# Mutating a nanobody against molybdopterin synthase

The target was the molybdopterin synthase catalytic subunit from Bacteroidota.

Target sequence: MIHIDLTDQPIDVAAALRTVEDDGAGAINTFIGAVRNKSTGRPVVRLEYEAYDSMALHQLRKVAEQAVEQWPMLKKVTVIHRKGTLYIGDVAVVVAVSTPHRAESFAACQYIIDTLKQVVTIWKKEFYEDGDVWVAAHP

Starting nanobody (numbered sequentially, like the target): QVQLVESGGGLVQPRGSLRLSCAASGFTVTSGFMSWYRQAPGKEREMVSTISPSLGITNYSDSVKGRFTISRDNAKNTVYLHMNSLKPEDTAVYYCNAEGVRGNPWGQGTQVTVSS

Backbone model:
């Protein structure tokens, strides 16, 4: 089971973890990506994440499908990315996976976050206190 | 407390249509991933369709793509499964499920029978 969402609302991490619960899963692993107070050496006031929704959703799903192909014992996979305006400490992305045993949960979780950062077209804009804006070339 | 109640199942002819309903109480249908599963006799329960909480992103199993449509009515707090072009292999008990909601509740199921 693969759960993909792109949201402009705060991510409920506890709810995301519940989506991967399964009676046959002895392990749940998660990556929680949060907005840090510093990027490129300058203090960040806020971030904006922008996406073409249909493209980003397709790419997120494809990454999760590739993980299931590599780890067929995966029970459930959830990937939720936030878009819009985020402040320091806000959760930008949650990856959660469930597996029968722990080793695969670590491997699959890491694969998903590493791959989505490479391939998913969700752009980050950083806003500084003086009004300057920096746009990342990719996520 | 949190509860899901399915309805709308029944006997239908091949190539016929049916609409299932899943009424939720104790939470809003936009609070979690709302899904339809089905279980045929002697088989494992399988996912049929899901709709995401925020943007209402729908997904379908390959066996039902193009024939089934999931939708939700937030005002009635209800999720629907519109089933078209029904086949005998669609015969199953259909369950509604909410994931990410407290308890990840299941409905008790509604029987769909497609006659040969």
């Amino acid at each position: 089971m693969i759960h993909i969402d792109l949201t402009d609302q705060p991510i409920d991490v506890a709810a995301a973890l519940r989506t991967v619960e399964d009676d046959g899963a002895g392990a749940i692993n998660t990556f929680i990506g949060a907005v840090r107070n510093k990027s490129t050496g300058r203090p960040v006031v806020r971030l904006e994440y922008e996406a073409y929704d249909s493209m980003a959703l397709h790419q997120l799903r494809k990454v999760a499908e590739q993980a299931v192909e590599q780890w067929p014992m995966l029970k459930k996979v959830t990937v939720i990315h936030r878009k819009g305006t985020l402040y320091i400490g806000d959760v930008a992305v949650v990856v959660a996976v469930s597996t029968p045993h722990r080793a695969e949960s670590f491997a699959a979780c890491q694969y998903i976050i590493d791959t989505l950062k490479q391939v998913v077209t969700i752009w980050k804009k950083e806003f500084y206190e003086d009004g300057d804006v920096w746009v990342a070339a990719h996520p | 407390q949190v509860q899901l109640v399915e309805s709308g199942g029944g006997l239908v002819q091949p190539r016929g249509s049916l609409r299932l309903s899943c009424a939720a109480s104790g939470f809003t249908v936009t609070s979690g991933f709302m899904s339809w599963y089905r279980q045929a006799p002697g088989k494992e329960r399988e996912m049929v369709s899901t709709i995401s909480p925020s943007l209402g992103i729908t997904n379908y199993s390959d066996s039902v793509k193009g024939r089934f449509t999931i939708s939700r009515d937030n005002a009635k707090n209800t999720v629907y499964l519109h089933m078209n072009s029904l086949k005998p292999e669609d015969t199953a008990v259909y369950y509604c499920n909410a994931e990410g909601v407290r308890g990840n509740p299941w409905g008790q199921g509604t029987q769909v029978t497609v006659s040969s």

All structures and outcomes here are computed predictions, and none has been tested experimentally.

## E99->L

Against the target, the E99->L mutant was predicted to perform better than the starting design. In the nanobody's CDR3, E99 had hydrogen bonded to target H3, formed a salt bridge with target K76 and rested against target T19. Leucine gave up the polar interactions and packed against H3 and T19. Elsewhere, binder M47 and T50 lost touch with target M1, and binder N59 eased away from target R61.

Burying a carboxylate means stripping off its water, so a nonpolar side chain may have been the cheaper fit despite the lost salt bridge. This mutant became the working design.

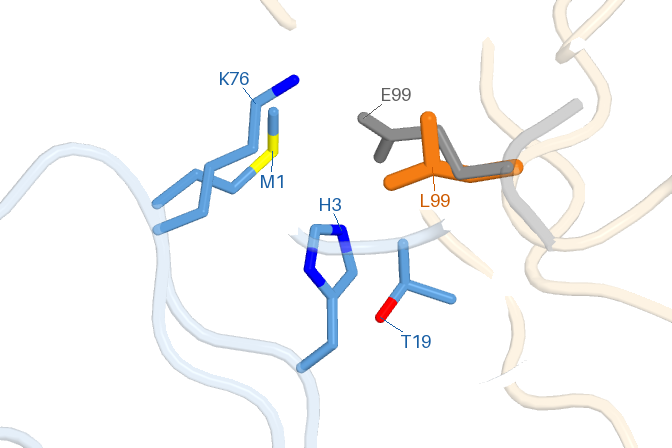
E99->L beside target M1, H3, T19 and K76, with the old side chain in gray, the new one in orange and target residues in blue. Each close-up shows one of several predicted models, with close polar atoms joined by dashes; the description keeps to bonds found in a majority of the models.

## S54->D/L55->V/N104->T

Benchmarked against the working design, S54->D/L55->V/N104->T ranked far lower for predicted binding, and could not be placed reliably on the target. In CDR2, the backbones of S54 and L55 had hydrogen bonded to target D5, while S54 also bonded to target T7 and L55 leaned on target L6. In CDR3, N104 had bonded to the backbone of target R18.

An aspartate near D5 could have been repelled, but with three simultaneous mutations the cause remained open. None was kept.

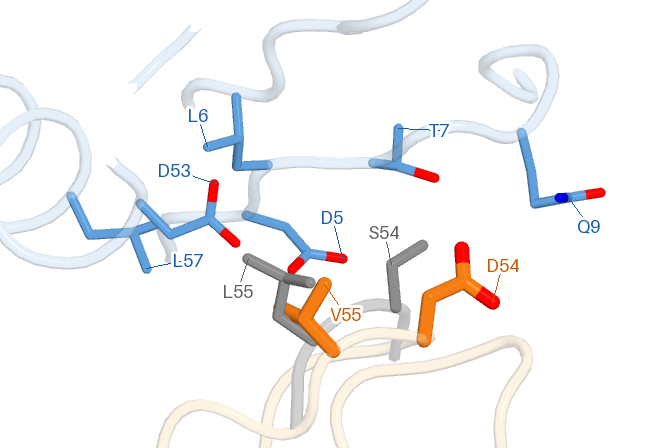
S54->D and L55->V laid onto the earlier design's pose, near target D5, L6, T7 and L57.

## S52->R

After S52->R, the binder was expected to hold the target far more loosely than the working design did, and no dependable binding pose emerged. The small CDR2 serine had sat against target D5 and hydrogen bonded to it. Arginine can pair well with aspartate, but it probably needed more room than this spot offered. Serine stayed.

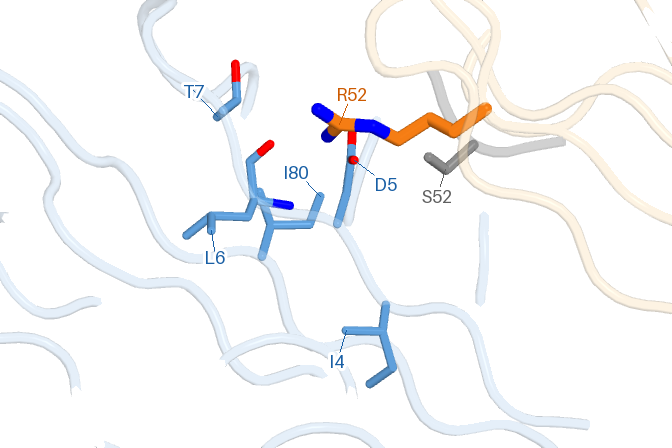
S52->R overlaid on the earlier design's pose, with target I4, D5, L6 and T7.

## L99->N

The L99->N mutant was predicted to perform worse than the working design. Asparagine touched target H3 and T19, just as leucine had. Binder Y37 and M47 picked up contact with target M1, while binder R102 came close to target R18, a pairing of like charges.

That repulsion may have contributed. Leucine had also now outperformed both a charged and a neutral polar residue, suggesting that this patch favored nonpolar packing. L99 was retained.

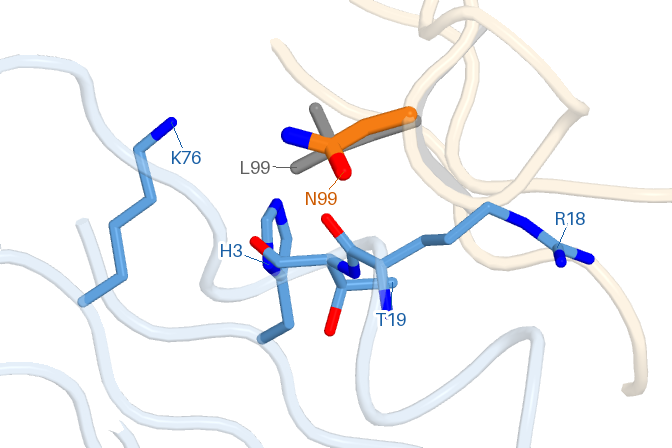
L99->N with target H3, R18, T19 and K76.

## F33->W/N59->D/N104->L

Compared with the working design, F33->W/N59->D/N104->L ranked much lower for predicted binding, and its position on the target was uncertain. F33, in CDR1, had packed across target H3, I4, D5 and T19. Binder N59 had only grazed target R61, and binder N104 had bonded to the backbone of target R18.

Tryptophan might have crowded a snug site, and leucine's side chain cannot hydrogen bond, but neither effect was isolated. All three mutations were dropped.

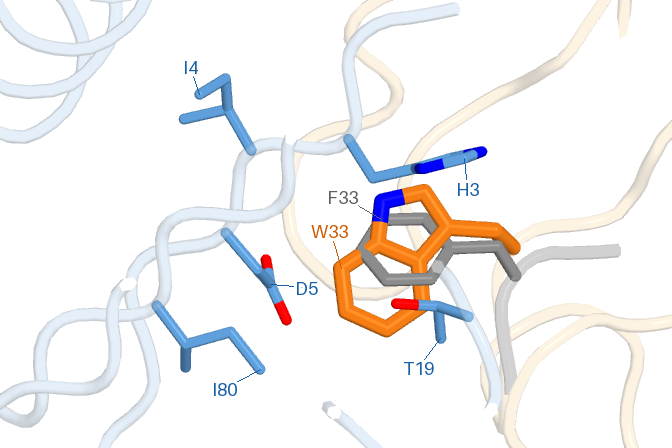
F33->W among target H3, I4, D5, T19 and I80.

## G100->M

With G100->M, the modelled grip on the target was far weaker than the working design's, and there was no trustworthy pose. G100 in CDR3 had hydrogen bonded to target R18 through its backbone. Glycine permits close approaches and backbone angles that other residues find difficult, and methionine may have ruled out either. Glycine remained.

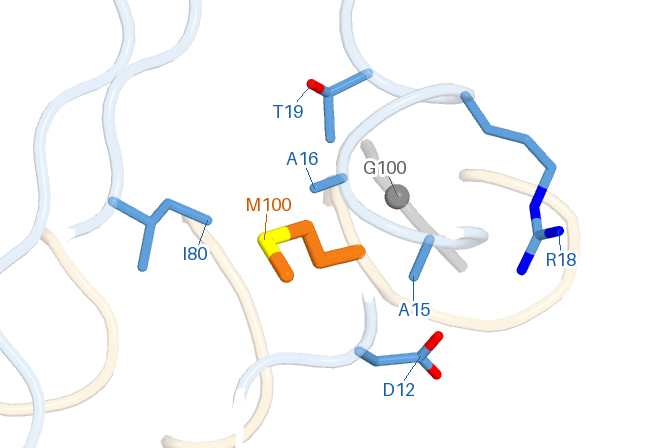
G100->M near target A15, A16, R18 and T19.

## S54->R

Against the target, S54->R was predicted to perform far worse than the working design, with no well-defined docking arrangement. Binder S54 had nestled against target T7, hydrogen bonding to it and, through the backbone, to target D5.

Both mutants with a charge at 54 had now fared badly, although the aspartate came with other mutations. A small, neutral hydroxyl seemed better suited to these short-range bonds, and it was kept.

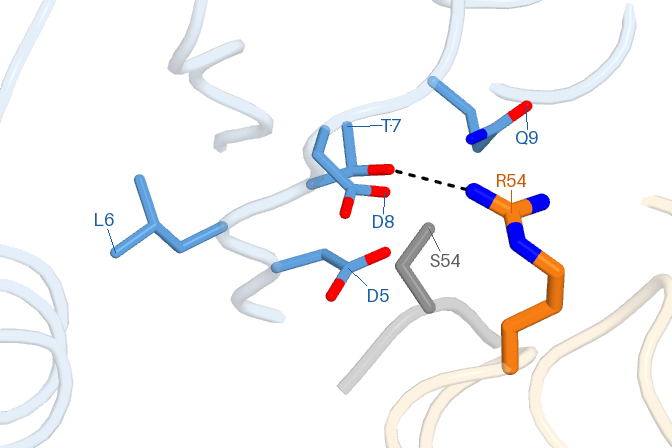
S54->R alongside target D5, L6, T7, D8 and Q9.

## G103->E

Set against the working design, G103->E ranked lower for predicted binding. The CDR3 glycine had just brushed target R18, and glutamate found no lasting partner on the target, not even that arginine. Binder V101 gained a backbone hydrogen bond to R18.

These contacts did not explain the decline, though replacing glycine may have altered the loop's preferred shape. The mutation was discarded.

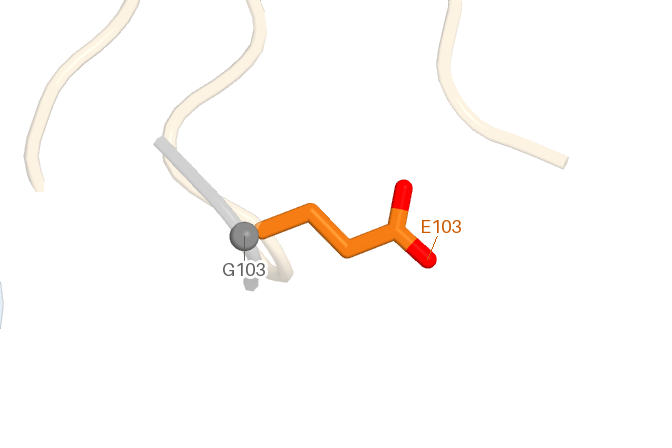
G103->E, with no target residue close enough to be drawn.

## L55->P

After L55->P, the binder was predicted to hold on much more loosely than the working design, and it had no convincing pose. Binder L55 had packed against target L6 and made a backbone hydrogen bond to target D5. Proline has no backbone NH to donate and constrains the chain, so it plausibly disrupted how CDR2 met D5. It was not carried forward.

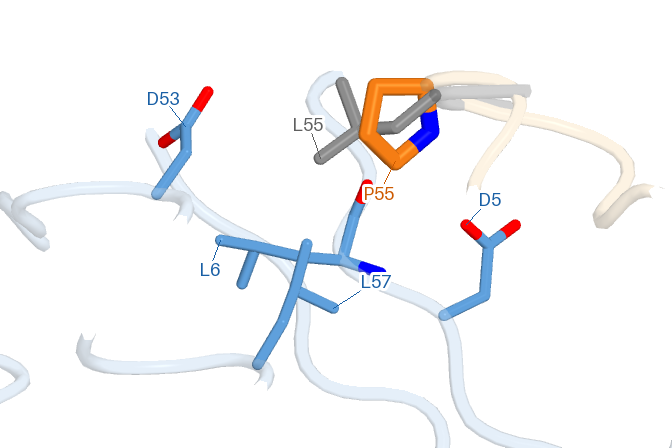
L55->P superimposed on the earlier design's pose, near target D5, L6, D53 and L57.

## R102->L

The R102->L mutant was predicted to perform on par with the working design. Both arginine and leucine at this CDR3 position made only glancing contact with target R18. Elsewhere, binder I57 gained contact with target D5.

Removing a positive charge near R18 might sound helpful, but this side chain was apparently too peripheral to matter much. The working design kept R102.

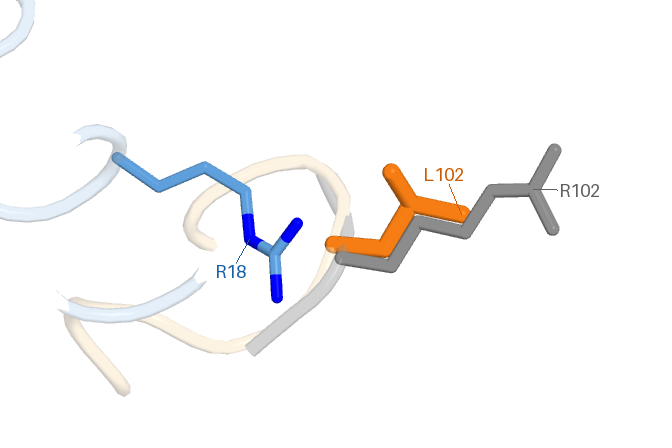
R102->L next to target R18.

## S52->Y/P53->S/L99->F

Benchmarked against the working design, S52->Y/P53->S/L99->F ranked far lower for predicted binding, and its placement was unreliable. Binder S52 and P53 had both pressed against target D5, with the serine also hydrogen bonding to it, while binder L99 had covered target H3 and T19.

Tyrosine may have been too bulky at 52, as arginine seemed to be. However, losing proline's rigidity or enlarging residue 99 could also have contributed. None of these mutations was adopted.

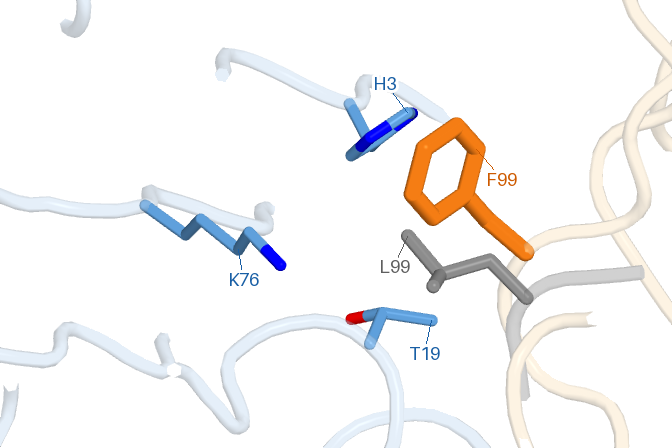
L99->F with target H3, T19 and K76.

## L55->S

After L55->S, the binder was predicted to hold the target more tightly than the working design did. Serine kept the backbone hydrogen bond to target D5 and added a side-chain bond to the same residue. It rested against target L57, whereas leucine had touched target L6. Binder N59 also regained its packing against target R61.

The likely advantage was a hydroxyl that could donate to the D5 carboxylate, something leucine, valine and proline all lack. This mutant became the working design.

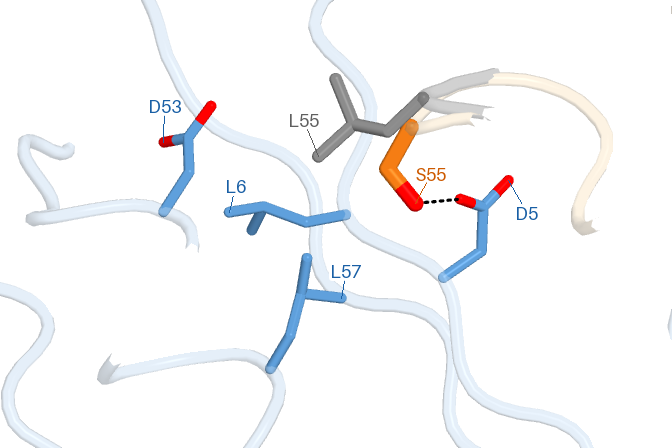
L55->S beside target D5, L6, D53 and L57.

## G32->A/I57->F/T58->I

Against the target, G32->A/I57->F/T58->I was predicted to perform better than the working design. In CDR2, I57 had packed against target L57, while phenylalanine reached across target I4, L57, H58 and R61. Binder positions 32 and 58 had no persistent target contact before or after. Binder S52 switched its hydrogen bond from target D5 to the backbone of target I4, and binder N104 lost its packing against target R18.

An aromatic ring bridging the target's strand and helix was a plausible source of the gain, but A32 or I58 might have helped by shaping the loops. All three entered the working design together.

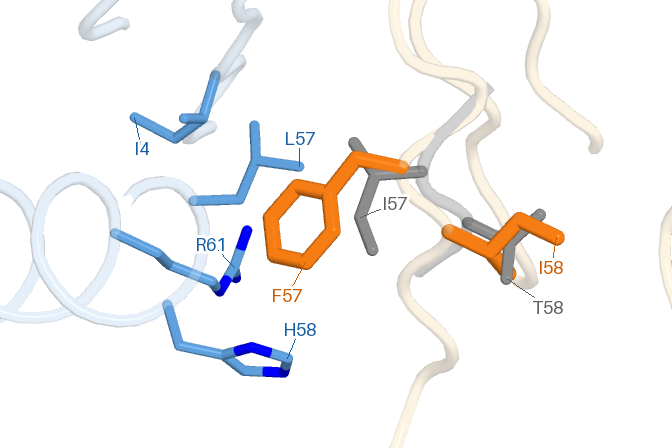
I57->F and T58->I with target I4, L57, H58 and R61.

## F33->N

Relative to the working design, F33->N ranked far lower for predicted binding, and no credible pose was found. The binder's phenylalanine had spanned target H3, I4 and D5 on a strand and T19 on a helix. Asparagine is smaller and polar, and probably could not replace that broad packing surface. F33 stayed.

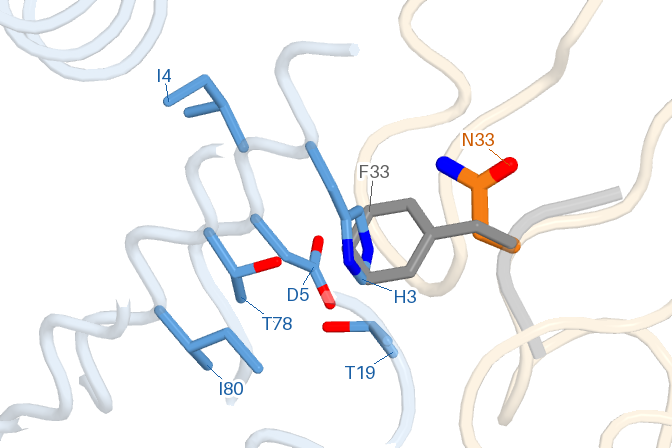
F33->N among target H3, I4, D5, T19, T78 and I80.

## S55->D

After S55->D, the binder was expected to hold on far more loosely than the working design, and its pose was uncertain. Binder S55 had bonded to target D5 through both backbone and side chain while touching target L57. Aspartate replaced a hydrogen bond donor with a negative charge, which D5 would probably repel. Serine was retained.

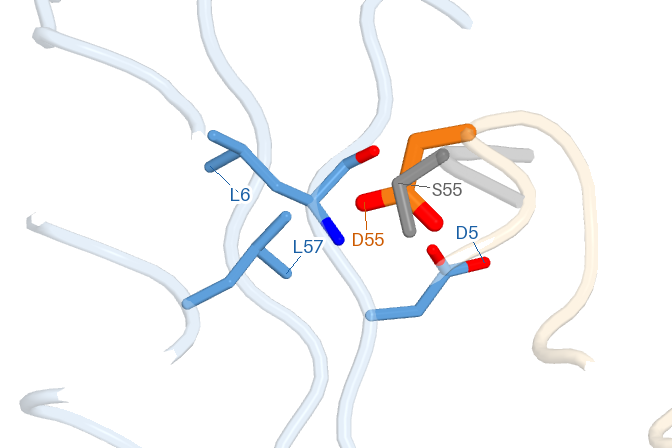
S55->D laid onto the earlier design's pose, with target D5, L6 and L57.

## The final design

The best design overall carried G32->A/L55->S/I57->F/T58->I/E99->L. It ranked far above the starting nanobody for predicted binding, with a confidently modelled interface.

Final sequence: QVQLVESGGGLVQPRGSLRLSCAASGFTVTSAFMSWYRQAPGKEREMVSTISPSSGFINYSDSVKGRFTISRDNAKNTVYLHMNSLKPEDTAVYYCNALGVRGNPWGQGTQVTVSS

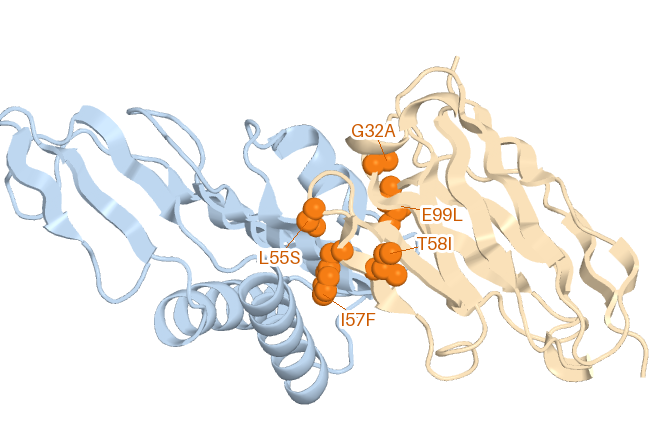
The whole final complex, with the target in pale blue, the binder in pale orange and side chains that differ from the start as orange spheres.

## What the target wants from a binder

The predictions favor a compact CDR2 gathered around target I4, D5 and T7. Binder S52, S54 and S55 supply hydrogen bonds, while P53 rests against D5. Small, neutral donors suit this area. Avoid arginine at 52 or 54, and proline or aspartate at 55.

Around that polar core, the predictions favor nonpolar packing: binder F33 over target H3, I4, D5 and T19, and binder L99 against H3 and T19. Polar replacements fared worse at both positions, and larger aromatics appeared only in combinations that ranked poorly. Binder F57 covers target I4, L57, H58 and R61, although its benefit was never separated from A32 and I58. Binder N59 adds a hydrogen bond to R61.

Near target R18, the predictions favor keeping glycine at binder positions 100 and 103. G100 bonds to R18 through its own backbone and binder N104 bonds to the backbone of R18, while position 102 accepts arginine or leucine. Opposite charge alone is a poor guide on this surface, since neither arginine near D5 nor glutamate near R18 improved predicted binding.